# A nanobody at the surface of EXC-13

The starting design was a 120-residue nanobody with no reliably predicted position on its target, Excretory canal abnormal exc-13 from Caenorhabditis elegans. All structures and binding changes here were computed by a model rather than measured.

Target sequence: ASVATASAKGSNCTVQDGYAALMCLVRLSDFAEKVDNLDMNDKTKLKEFKRSCDSLHSCYSNLNCTTKSDDEKDKYVESIKQYCDAVVYVSDGFSKCSDKLNEKKSKCFDDWDPIPNKIHLEEDEAKIEKIKNEACKTYFGKDDCMKKEITETCGKEEWDSFRKQFVNLSGGLVSKCDFSRFE

Starting nanobody: QVQLVESGGGMVQPGGSLRLSCAASGFTVRKYIMSWVRRAPGKGPEWVSVIWEGDGTTSYADSVEGRFTISRDNAKNTLYLQMNSLKPEDTALYYCARLRTYNFRLRIYWGQGTQVTVSS

This is the structural model for those sequences.
Amino acid sequence: ASVATASAKGSNCTVQDGYAALMCLVRLSDFAEKVDNLDMNDKTKLKEFKRSCDSLHSCYSNLNCTTKSDDEKDKYVESIKQYCDAVVYVSDGFSKCSDKLNEKKSKCFDDWDPIPNKIHLEEDEAKIEKIKNEACKTYFGKDDCMKKEITETCGKEEWDSFRKQFVNLSGGLVSKCDFSRFE
Amino acid sequence: QVQLVESGGGMVQPGGSLRLSCAASGFTVRKYIMSWVRRAPGKGPEWVSVIWEGDGTTSYADSVEGRFTISRDNAKNTLYLQMNSLKPEDTALYYCARLRTYNFRLRIYWGQGTQVTVSS
Repeated sequence: ASVATASAKGSNCTVQDGYAALMCLVRLSDFAEKVDNLDMNDKTKLKEFKRSCDSLHSCYSNLNCTTKSDDEKDKYVESIKQYCDAVVYVSDGFSKCSDKLNEKKSKCFDDWDPIPNKIHLEEDEAKIEKIKNEACKTYFGKDDCMKKEITETCGKEEWDSFRKQFVNLSGGLVSKCDFSRFE
Repeated sequence: QVQLVESGGGMVQPGGSLRLSCAASGFTVRKYIMSWVRRAPGKGPEWVSVIWEGDGTTSYADSVEGRFTISRDNAKNTLYLQMNSLKPEDTALYYCARLRTYNFRLRIYWGQGTQVTVSS
């Protein structure tokens, strides 16, 4: 699936008050935490997350307004799109491959946890950046084991799709990582 | 070492006024999104008011707009909530909150809260 598949809706928007922006931030944070705890094998919860993406339309519309030229709000809107695209990919495009990886009991897939889950507890910005940079090194598993496992189990085309989706997501979740080794 | 201490709550009759204070230490109030949040008995949290970092743009929930005013004193590193025309439905435990975003998540530091009771 294409990384940026949605047709752009018009940029016509009304400047929303700061309270509405706060409510959108709270909803986005709650959603992001749920995605972090997503069990790829629990298809009922994947359906709930897809529905949650749909229910964010009004909030997304408010955050999609850039009339104030707020770069931080633009990054949050893009991150919602990336999260929702990832949920769709996992539930629809990757599900057959994940089933195969689970059936063979792939240790790499079972251990794969690319997103730092304690970064929100850290106050020191230098330590936060170190955690993000370290996550780059193991983003696709120890020694890039996810590439080998997905290629061998599901094929090169599935690895290419997986890689493109999660490389795109990495810029919002970890540091801007160098993934040129997969070219 | 982030700390938020609320004060100024109490009992007041409908139509009365109160001014809540939130003394902050361990960070500079101006540099963060600050908010007042209330929790009424048996209800979940309700975000009441926000003052944005930097220029200090303020916004309010519909239920309090026109009656409540959020402000900050950067010299005293203190956040305020002036509450006028109080109603029984404003009865709640009021918390000061500092909001910070990392990697699309809100990290929220809460004070201990100060009780506001509006009774006829």

Numbering runs sequentially along each chain, without an antibody scheme. Mutations always belong to the nanobody, whose binding loops are CDR1, CDR2 and CDR3. Each variant was made from the best design so far, called the baseline.

## 1. N103I and R107L

The predicted interface with N103I and R107L was probably worse than the baseline's. Both mutations replaced polar CDR3 side chains with hydrophobic ones. Neither design had a dependable pose, so contacts could not explain the result.

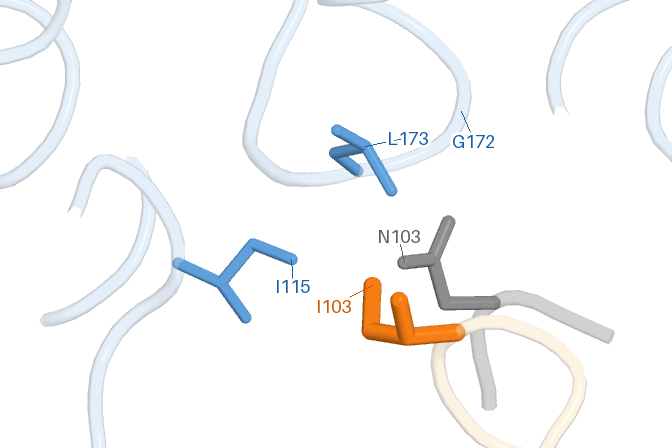
N103I near target I115, G172 and L173, with the old binder overlaid on the new pose, the old side chain gray, the new one orange and target residues blue. Here and below, any dashes link polar atoms that lie close in one sampled model; a bond that most other predictions lack is treated as absent in the text.

## 2. S59Y, R105N and R107N

The S59Y, R105N and R107N variant probably bound more weakly in the model. Adding a ring to CDR2 and removing two positive charges from CDR3 left the placement unresolved.

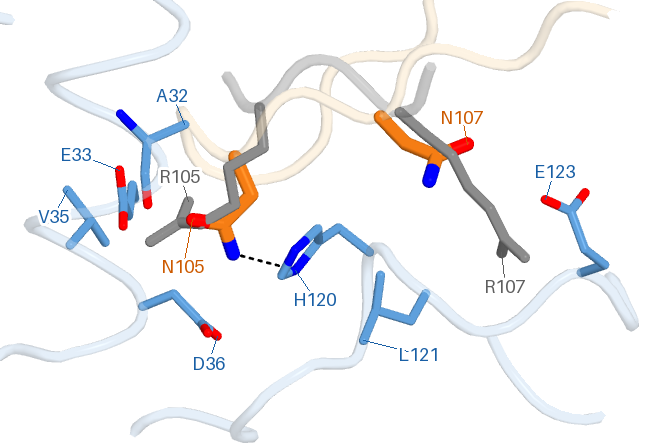
R105N and R107N near target E33, D36, H120 and E123.

## 3. Y102L and N103L

With Y102L and N103L, predicted binding was probably worse. Two more leucines in CDR3 produced no trustworthy pose, and the starting design remained the baseline.

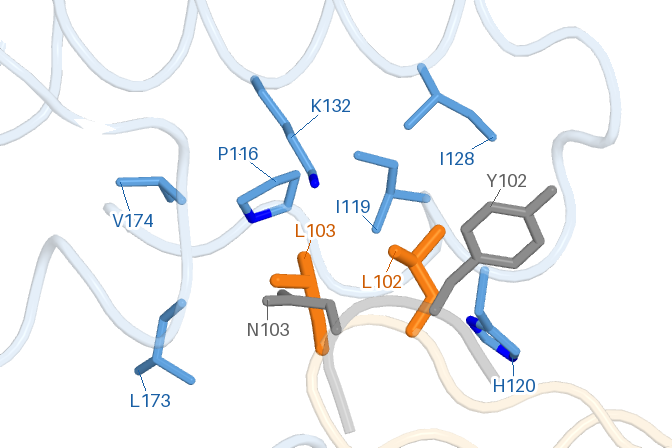
Y102L and N103L near target I119, K132 and L173.

## 4. D55S, T101V and F104L

The complex bearing D55S, T101V and F104L was predicted to be tighter, and became the baseline. A defined pose emerged. In CDR3, V101 rested on target L28, while L104 lay against target L28, Y76, S79, I80 and Y83. In CDR2, S55 made no consistent contact. Aliphatic side chains plausibly suited this largely hydrophobic helical patch, although no single mutation could be credited.

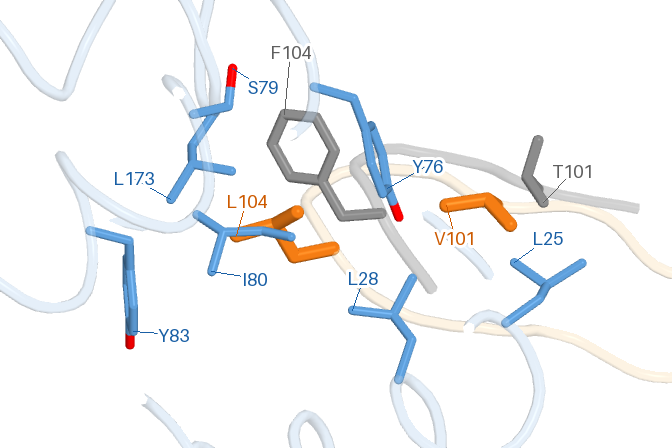
F104L and T101V near target L28, Y76, I80 and Y83.

## 5. E53V, S59L and L106S

Together, E53V, S59L and L106S sharply decreased predicted affinity. In the baseline's CDR2, E53 formed a salt bridge with target K68, and S59 hydrogen-bonded to the backbone of target V15 and Y19. In CDR3, L106 touched target S29. The variant had no reliable pose, perhaps partly because valine and leucine side chains cannot make those polar bonds.

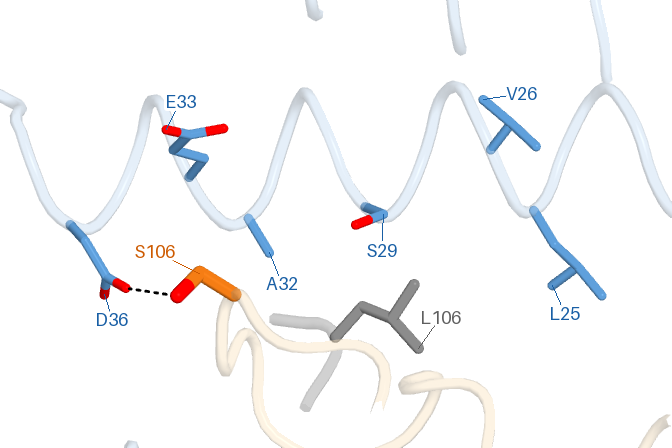
L106S near target L25, V26 and S29.

## 6. S55L, R105Q and Y109R

The modelled interface with S55L, R105Q and Y109R was worse. Nanobody S55 had no steady partner, but R105 had formed a salt bridge with target D36, and nanobody Y109 a hydrogen bond with target E123. Disturbing these pairings may have hurt, though the new placement was too uncertain to tell.

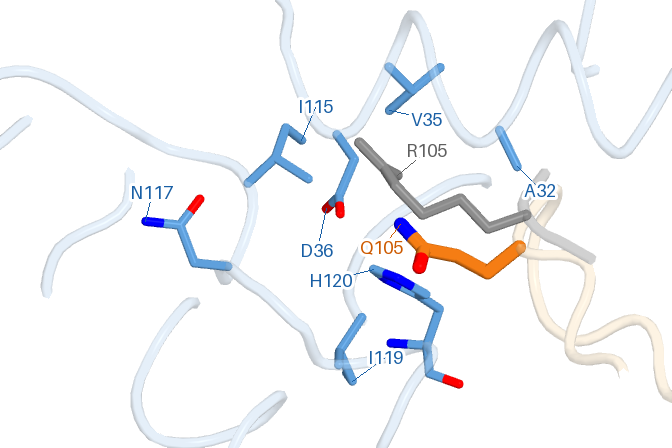
R105Q near target D36, N117 and H120.

## 7. Y32K, R100W and L104Y

Against the baseline, the Y32K, R100W and L104Y variant was expected to bind more weakly. Previously, CDR1's Y32 grazed target E123, CDR3's R100 hydrogen-bonded to the backbone of target E122, and its L104 occupied the hydrophobic patch. Burying a tyrosine hydroxyl there could be costly, but no firm pose supported that reading.

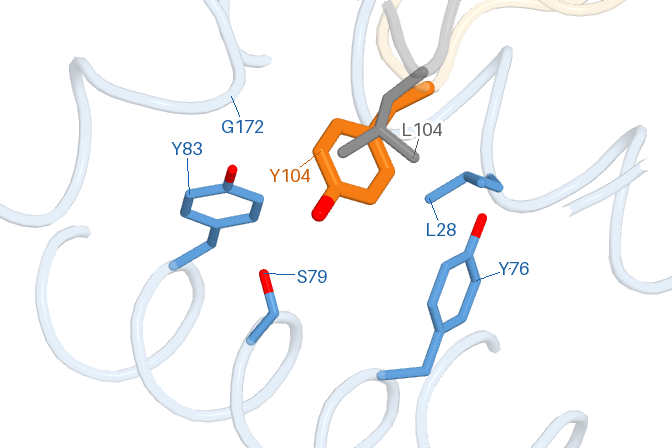
L104Y near target L28, Y76 and Y83, with the old binder overlaid on the new pose.

## 8. R100N and L104W

With R100N and L104W, predicted binding was about the same, and the baseline stayed. Nanobody N100 lost the bond to target E122 and only brushed E123. Nanobody W104 kept most of the hydrophobic patch, adding target F31 and a bond from its own backbone to target Y76. The pose shifted, breaking the salt bridge to target K68 while making contacts near the target's N-terminus. Gains and losses may have cancelled, and bulk at position 104 was apparently tolerable.

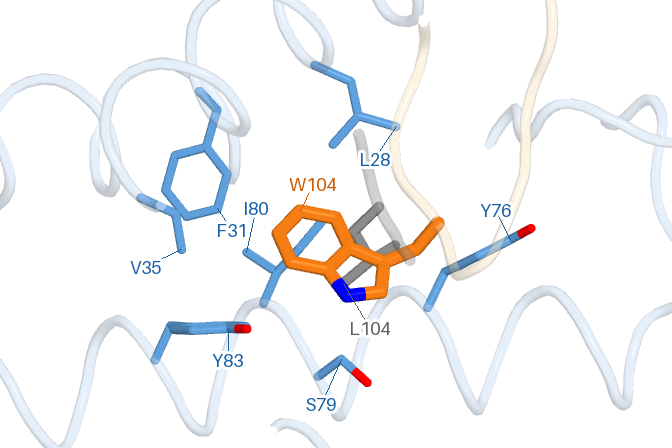
L104W near target L28, F31, Y76 and Y83, with the old binder overlaid on the new pose.

## 9. W52H and S55N

The complex carrying W52H and S55N was predicted to be looser. In CDR2, W52 had covered target A21, L22, L25 and T67, whereas nanobody S55 had no stable contact. The smaller, more polar histidine may have matched that mostly nonpolar surface poorly, although the variant could not be placed confidently.

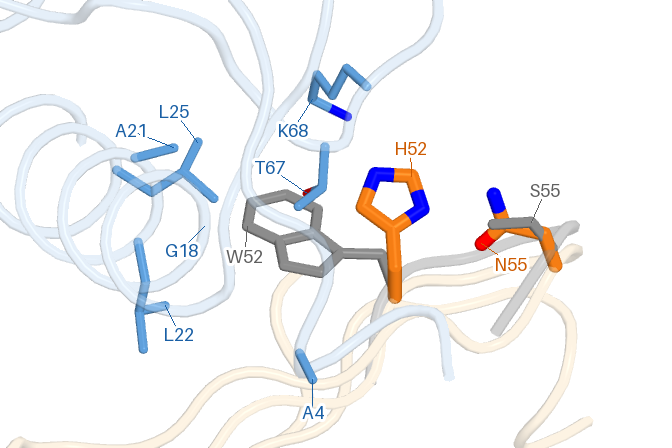
W52H and S55N near target A21, L22, L25 and T67.

## 10. W52I, R100H and L106V

Combining W52I, R100H and L106V greatly reduced computed affinity and left the pose unresolved. It removed the broad ring over target L22 and L25, replaced the arginine bonded to target E122, and shortened the side chain against target S29. Hydrophobicity alone may not suffice at nanobody position 52, but that mutation was not isolated.

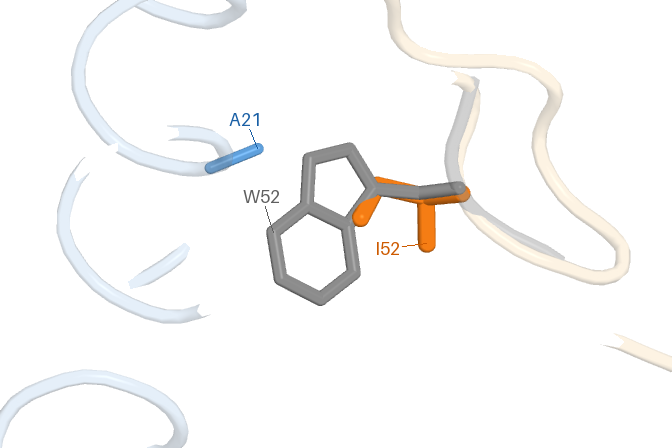
W52I near target A21, with the old binder overlaid on the new pose.

## 11. S35N and S55T

The predicted interface with S35N and S55T was far worse, with no dependable pose. In the baseline, CDR1's S35 only skimmed target L22 and CDR2's S55 had no regular partner, so contacts did not explain so large a loss.

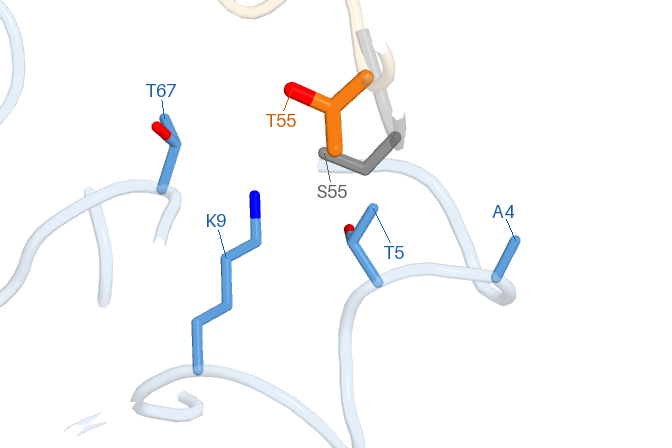
S55T near target A4, T5, K9 and T67.

## 12. E53F, T57S and L99T

The E53F, T57S and L99T variant probably bound more weakly in the model. In a shifted pose, nanobody F53 exchanged the salt bridge to target K68 for packing against target E72, K73 and Y76. Nanobody S57 traded contact with target T67 for glancing touches, while nanobody T99 settled onto target L25. Framework W47 left target Y19, L22 and M23 for L25, a rearrangement that may have outweighed the gains. Variant 4 remained the baseline.

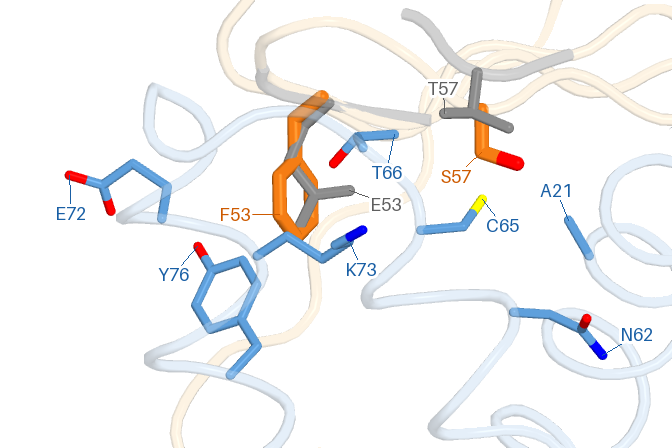
E53F and T57S near target T66, E72, K73 and Y76, with the old binder overlaid on the new pose.

## 13. Y102E, R105F and L106A

With Y102E, R105F and L106A, predicted binding improved, and all three CDR3 mutations were carried forward. Nanobody E102 formed a salt bridge with target K132, where tyrosine had offered packing and a hydrogen bond. Nanobody F105 gave up the salt bridge to target D36 and lay against target F31, A32, V35 and L173. Nanobody A106 retained target S29, added L28, and bonded to S29 through its own backbone. Charge pairing, hydrophobic burial and a closer approach may all have contributed.

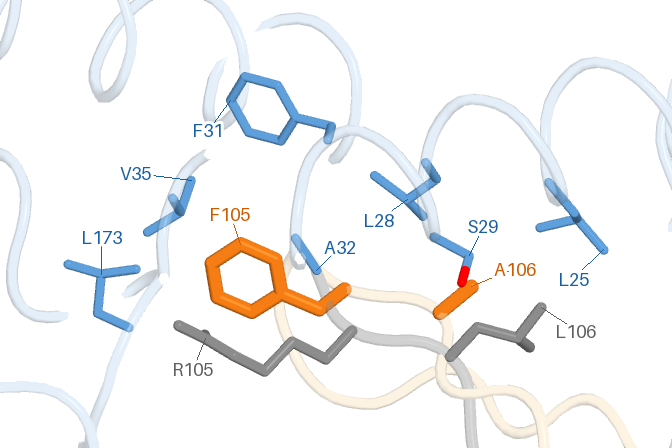
R105F and L106A near target L28, S29, F31, V35 and L173.

## 14. T58I and F105Y

The complex bearing T58I and F105Y was predicted to be about as tight as the baseline, which was kept. In CDR2, either side chain at 58 merely grazed target V15. Nanobody Y105 left target F31, A32 and V35 for I119, staying on L173 and hydrogen-bonding to its backbone. New bonds, including one from nanobody E53 to target T5, may have offset the lost packing.

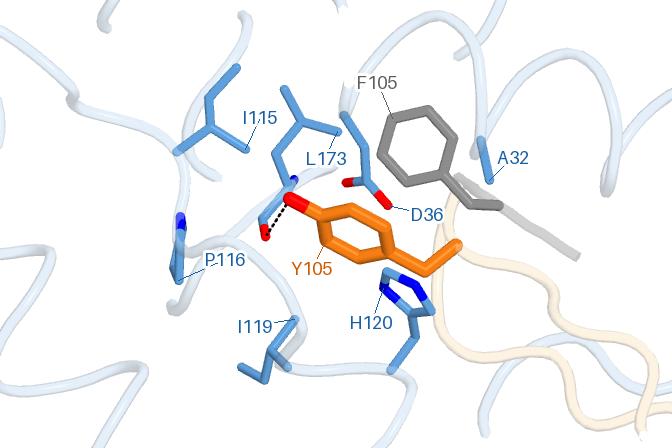
F105Y near target A32, I119 and L173.

## 15. W52L and F105R

Together, W52L and F105R steeply lowered predicted affinity, leaving no reliable pose. Both the CDR2 ring over target L22 and L25 and the CDR3 ring against target F31 and L173 were gone. Arginine at 105 had been compatible with a defined pose in variant 4, which cast suspicion on W52L, though the surrounding loop had since changed.

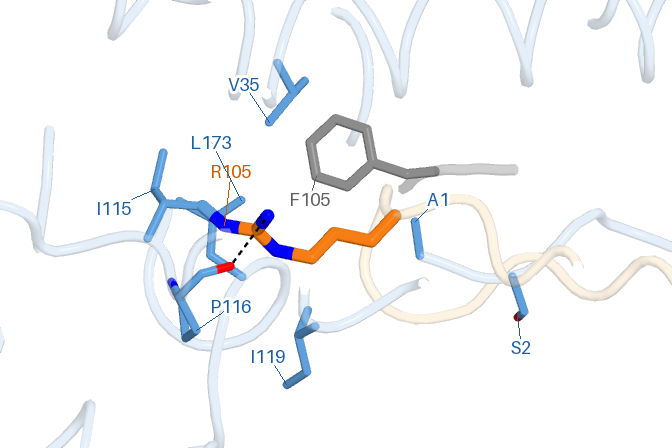
F105R near target V35, I119 and L173.

## 16. G54N and N103G

The modelled interface with G54N and N103G was far better, making this the baseline. Position 54 in CDR2 had no steady contact before or after. In CDR3, G103 gave up asparagine's hydrogen bond to target K132 and bonded through its backbone to target Y76. Nanobody L104 gained target Y76 and lost S79, while nanobody W52 and V101 both reached target T5. Glycine's flexibility may have let the loop seat better, but G54N could also have acted indirectly.

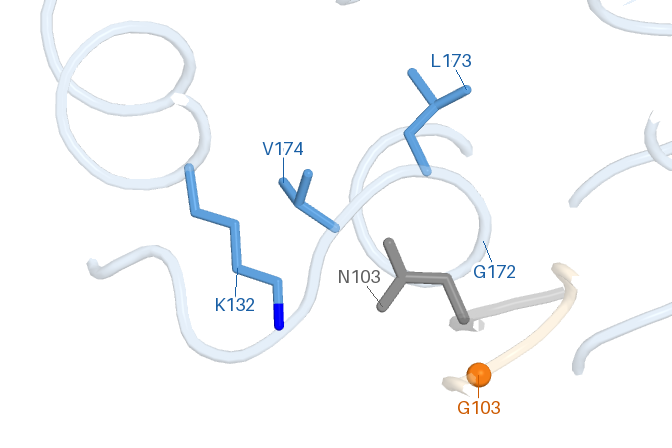
N103G near target K132, G172 and L173.

## 17. V50I and S59V

The V50I and S59V variant was expected to bind more weakly than the baseline. In CDR2, I50 touched target L22 as valine had. Nanobody V59 stayed against target G18 and Y19 but lost V15, including the backbone hydrogen bond. Nanobody W52 and V101 also left target T5. As in variant 5, losing the serine hydroxyl plausibly contributed.

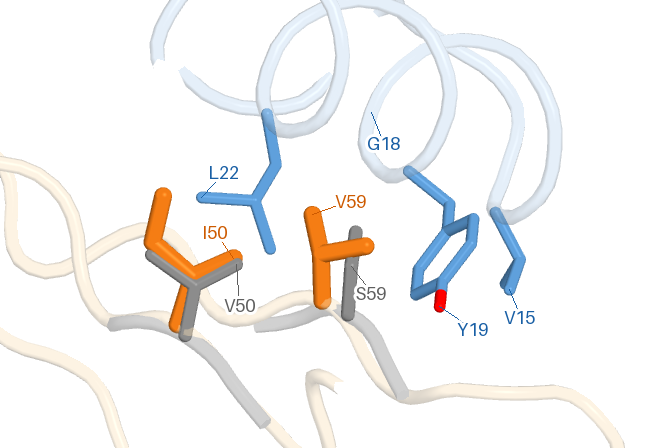
S59V and V50I near target V15, G18, Y19 and L22.

## 18. L104F and F105M

With L104F and F105M, predicted binding was worse. Nanobody F104 gained target L28 and L173 but lost I80, while nanobody M105 gained target V35 and H120 but lost G172. The bond from nanobody G103 to target Y76 disappeared, suggesting that the new packing came at the expense of the loop's seating.

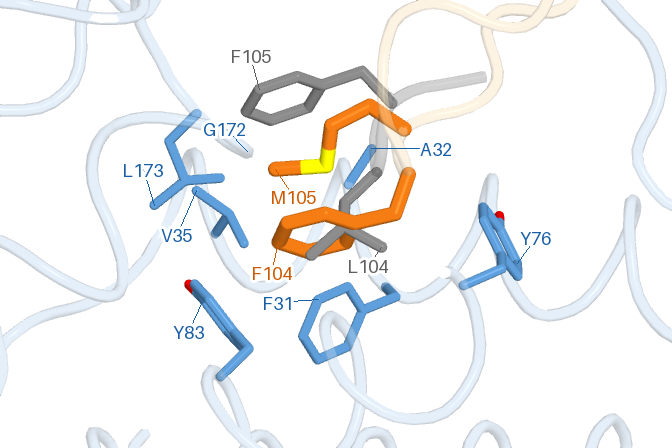
L104F and F105M near target F31, V35, Y76 and L173.

## The resulting design and what the target favors

Variant 16 was the best overall, carrying G54N, D55S, T101V, Y102E, N103G, F104L, R105F and L106A. It was predicted to bind far better than the start, with moderate confidence in its interface.

Final nanobody: QVQLVESGGGMVQPGGSLRLSCAASGFTVRKYIMSWVRRAPGKGPEWVSVIWENSGTTSYADSVEGRFTISRDNAKNTLYLQMNSLKPEDTALYYCARLRVEGLFARIYWGQGTQVTVSS

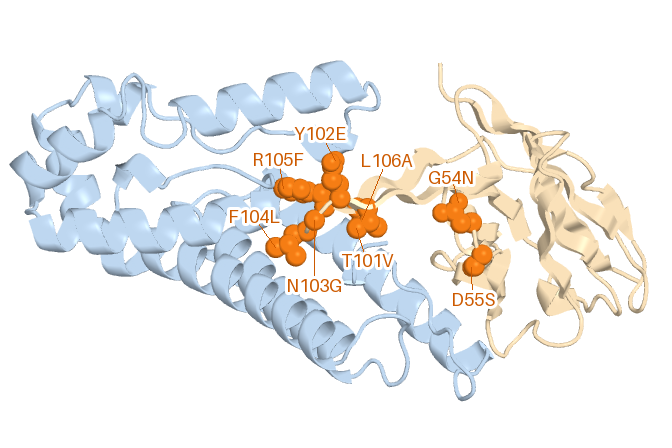
The final complex, with the target pale blue, the nanobody pale orange and side chains that differ from the start as orange spheres.

The predictions favored a hydrophobic CDR3 core: V101 against target T5 and L25, L104 against target F31, Y76, I80 and Y83, and an aromatic residue at 105 beside target L173. Small residues at nanobody positions 103 and 106 flanked it. Around this core, nanobody R98, R100 and E102 paired with the opposite charges of target E123, E125 and K132, respectively, while nanobody R107 bonded to the target backbone.

In CDR2, the predictions favored a broad tryptophan at 52 over target A21, L22 and L25, and a small hydrogen-bonding serine at 59 beside target V15. Framework W47 extended that surface onto target M23 and V26.

They disfavored variants that shrank nanobody W52, made position 59 hydrophobic or traded established polar bonds for extra packing. Because every variant combined mutations, these preferences remained inferences about positions acting together.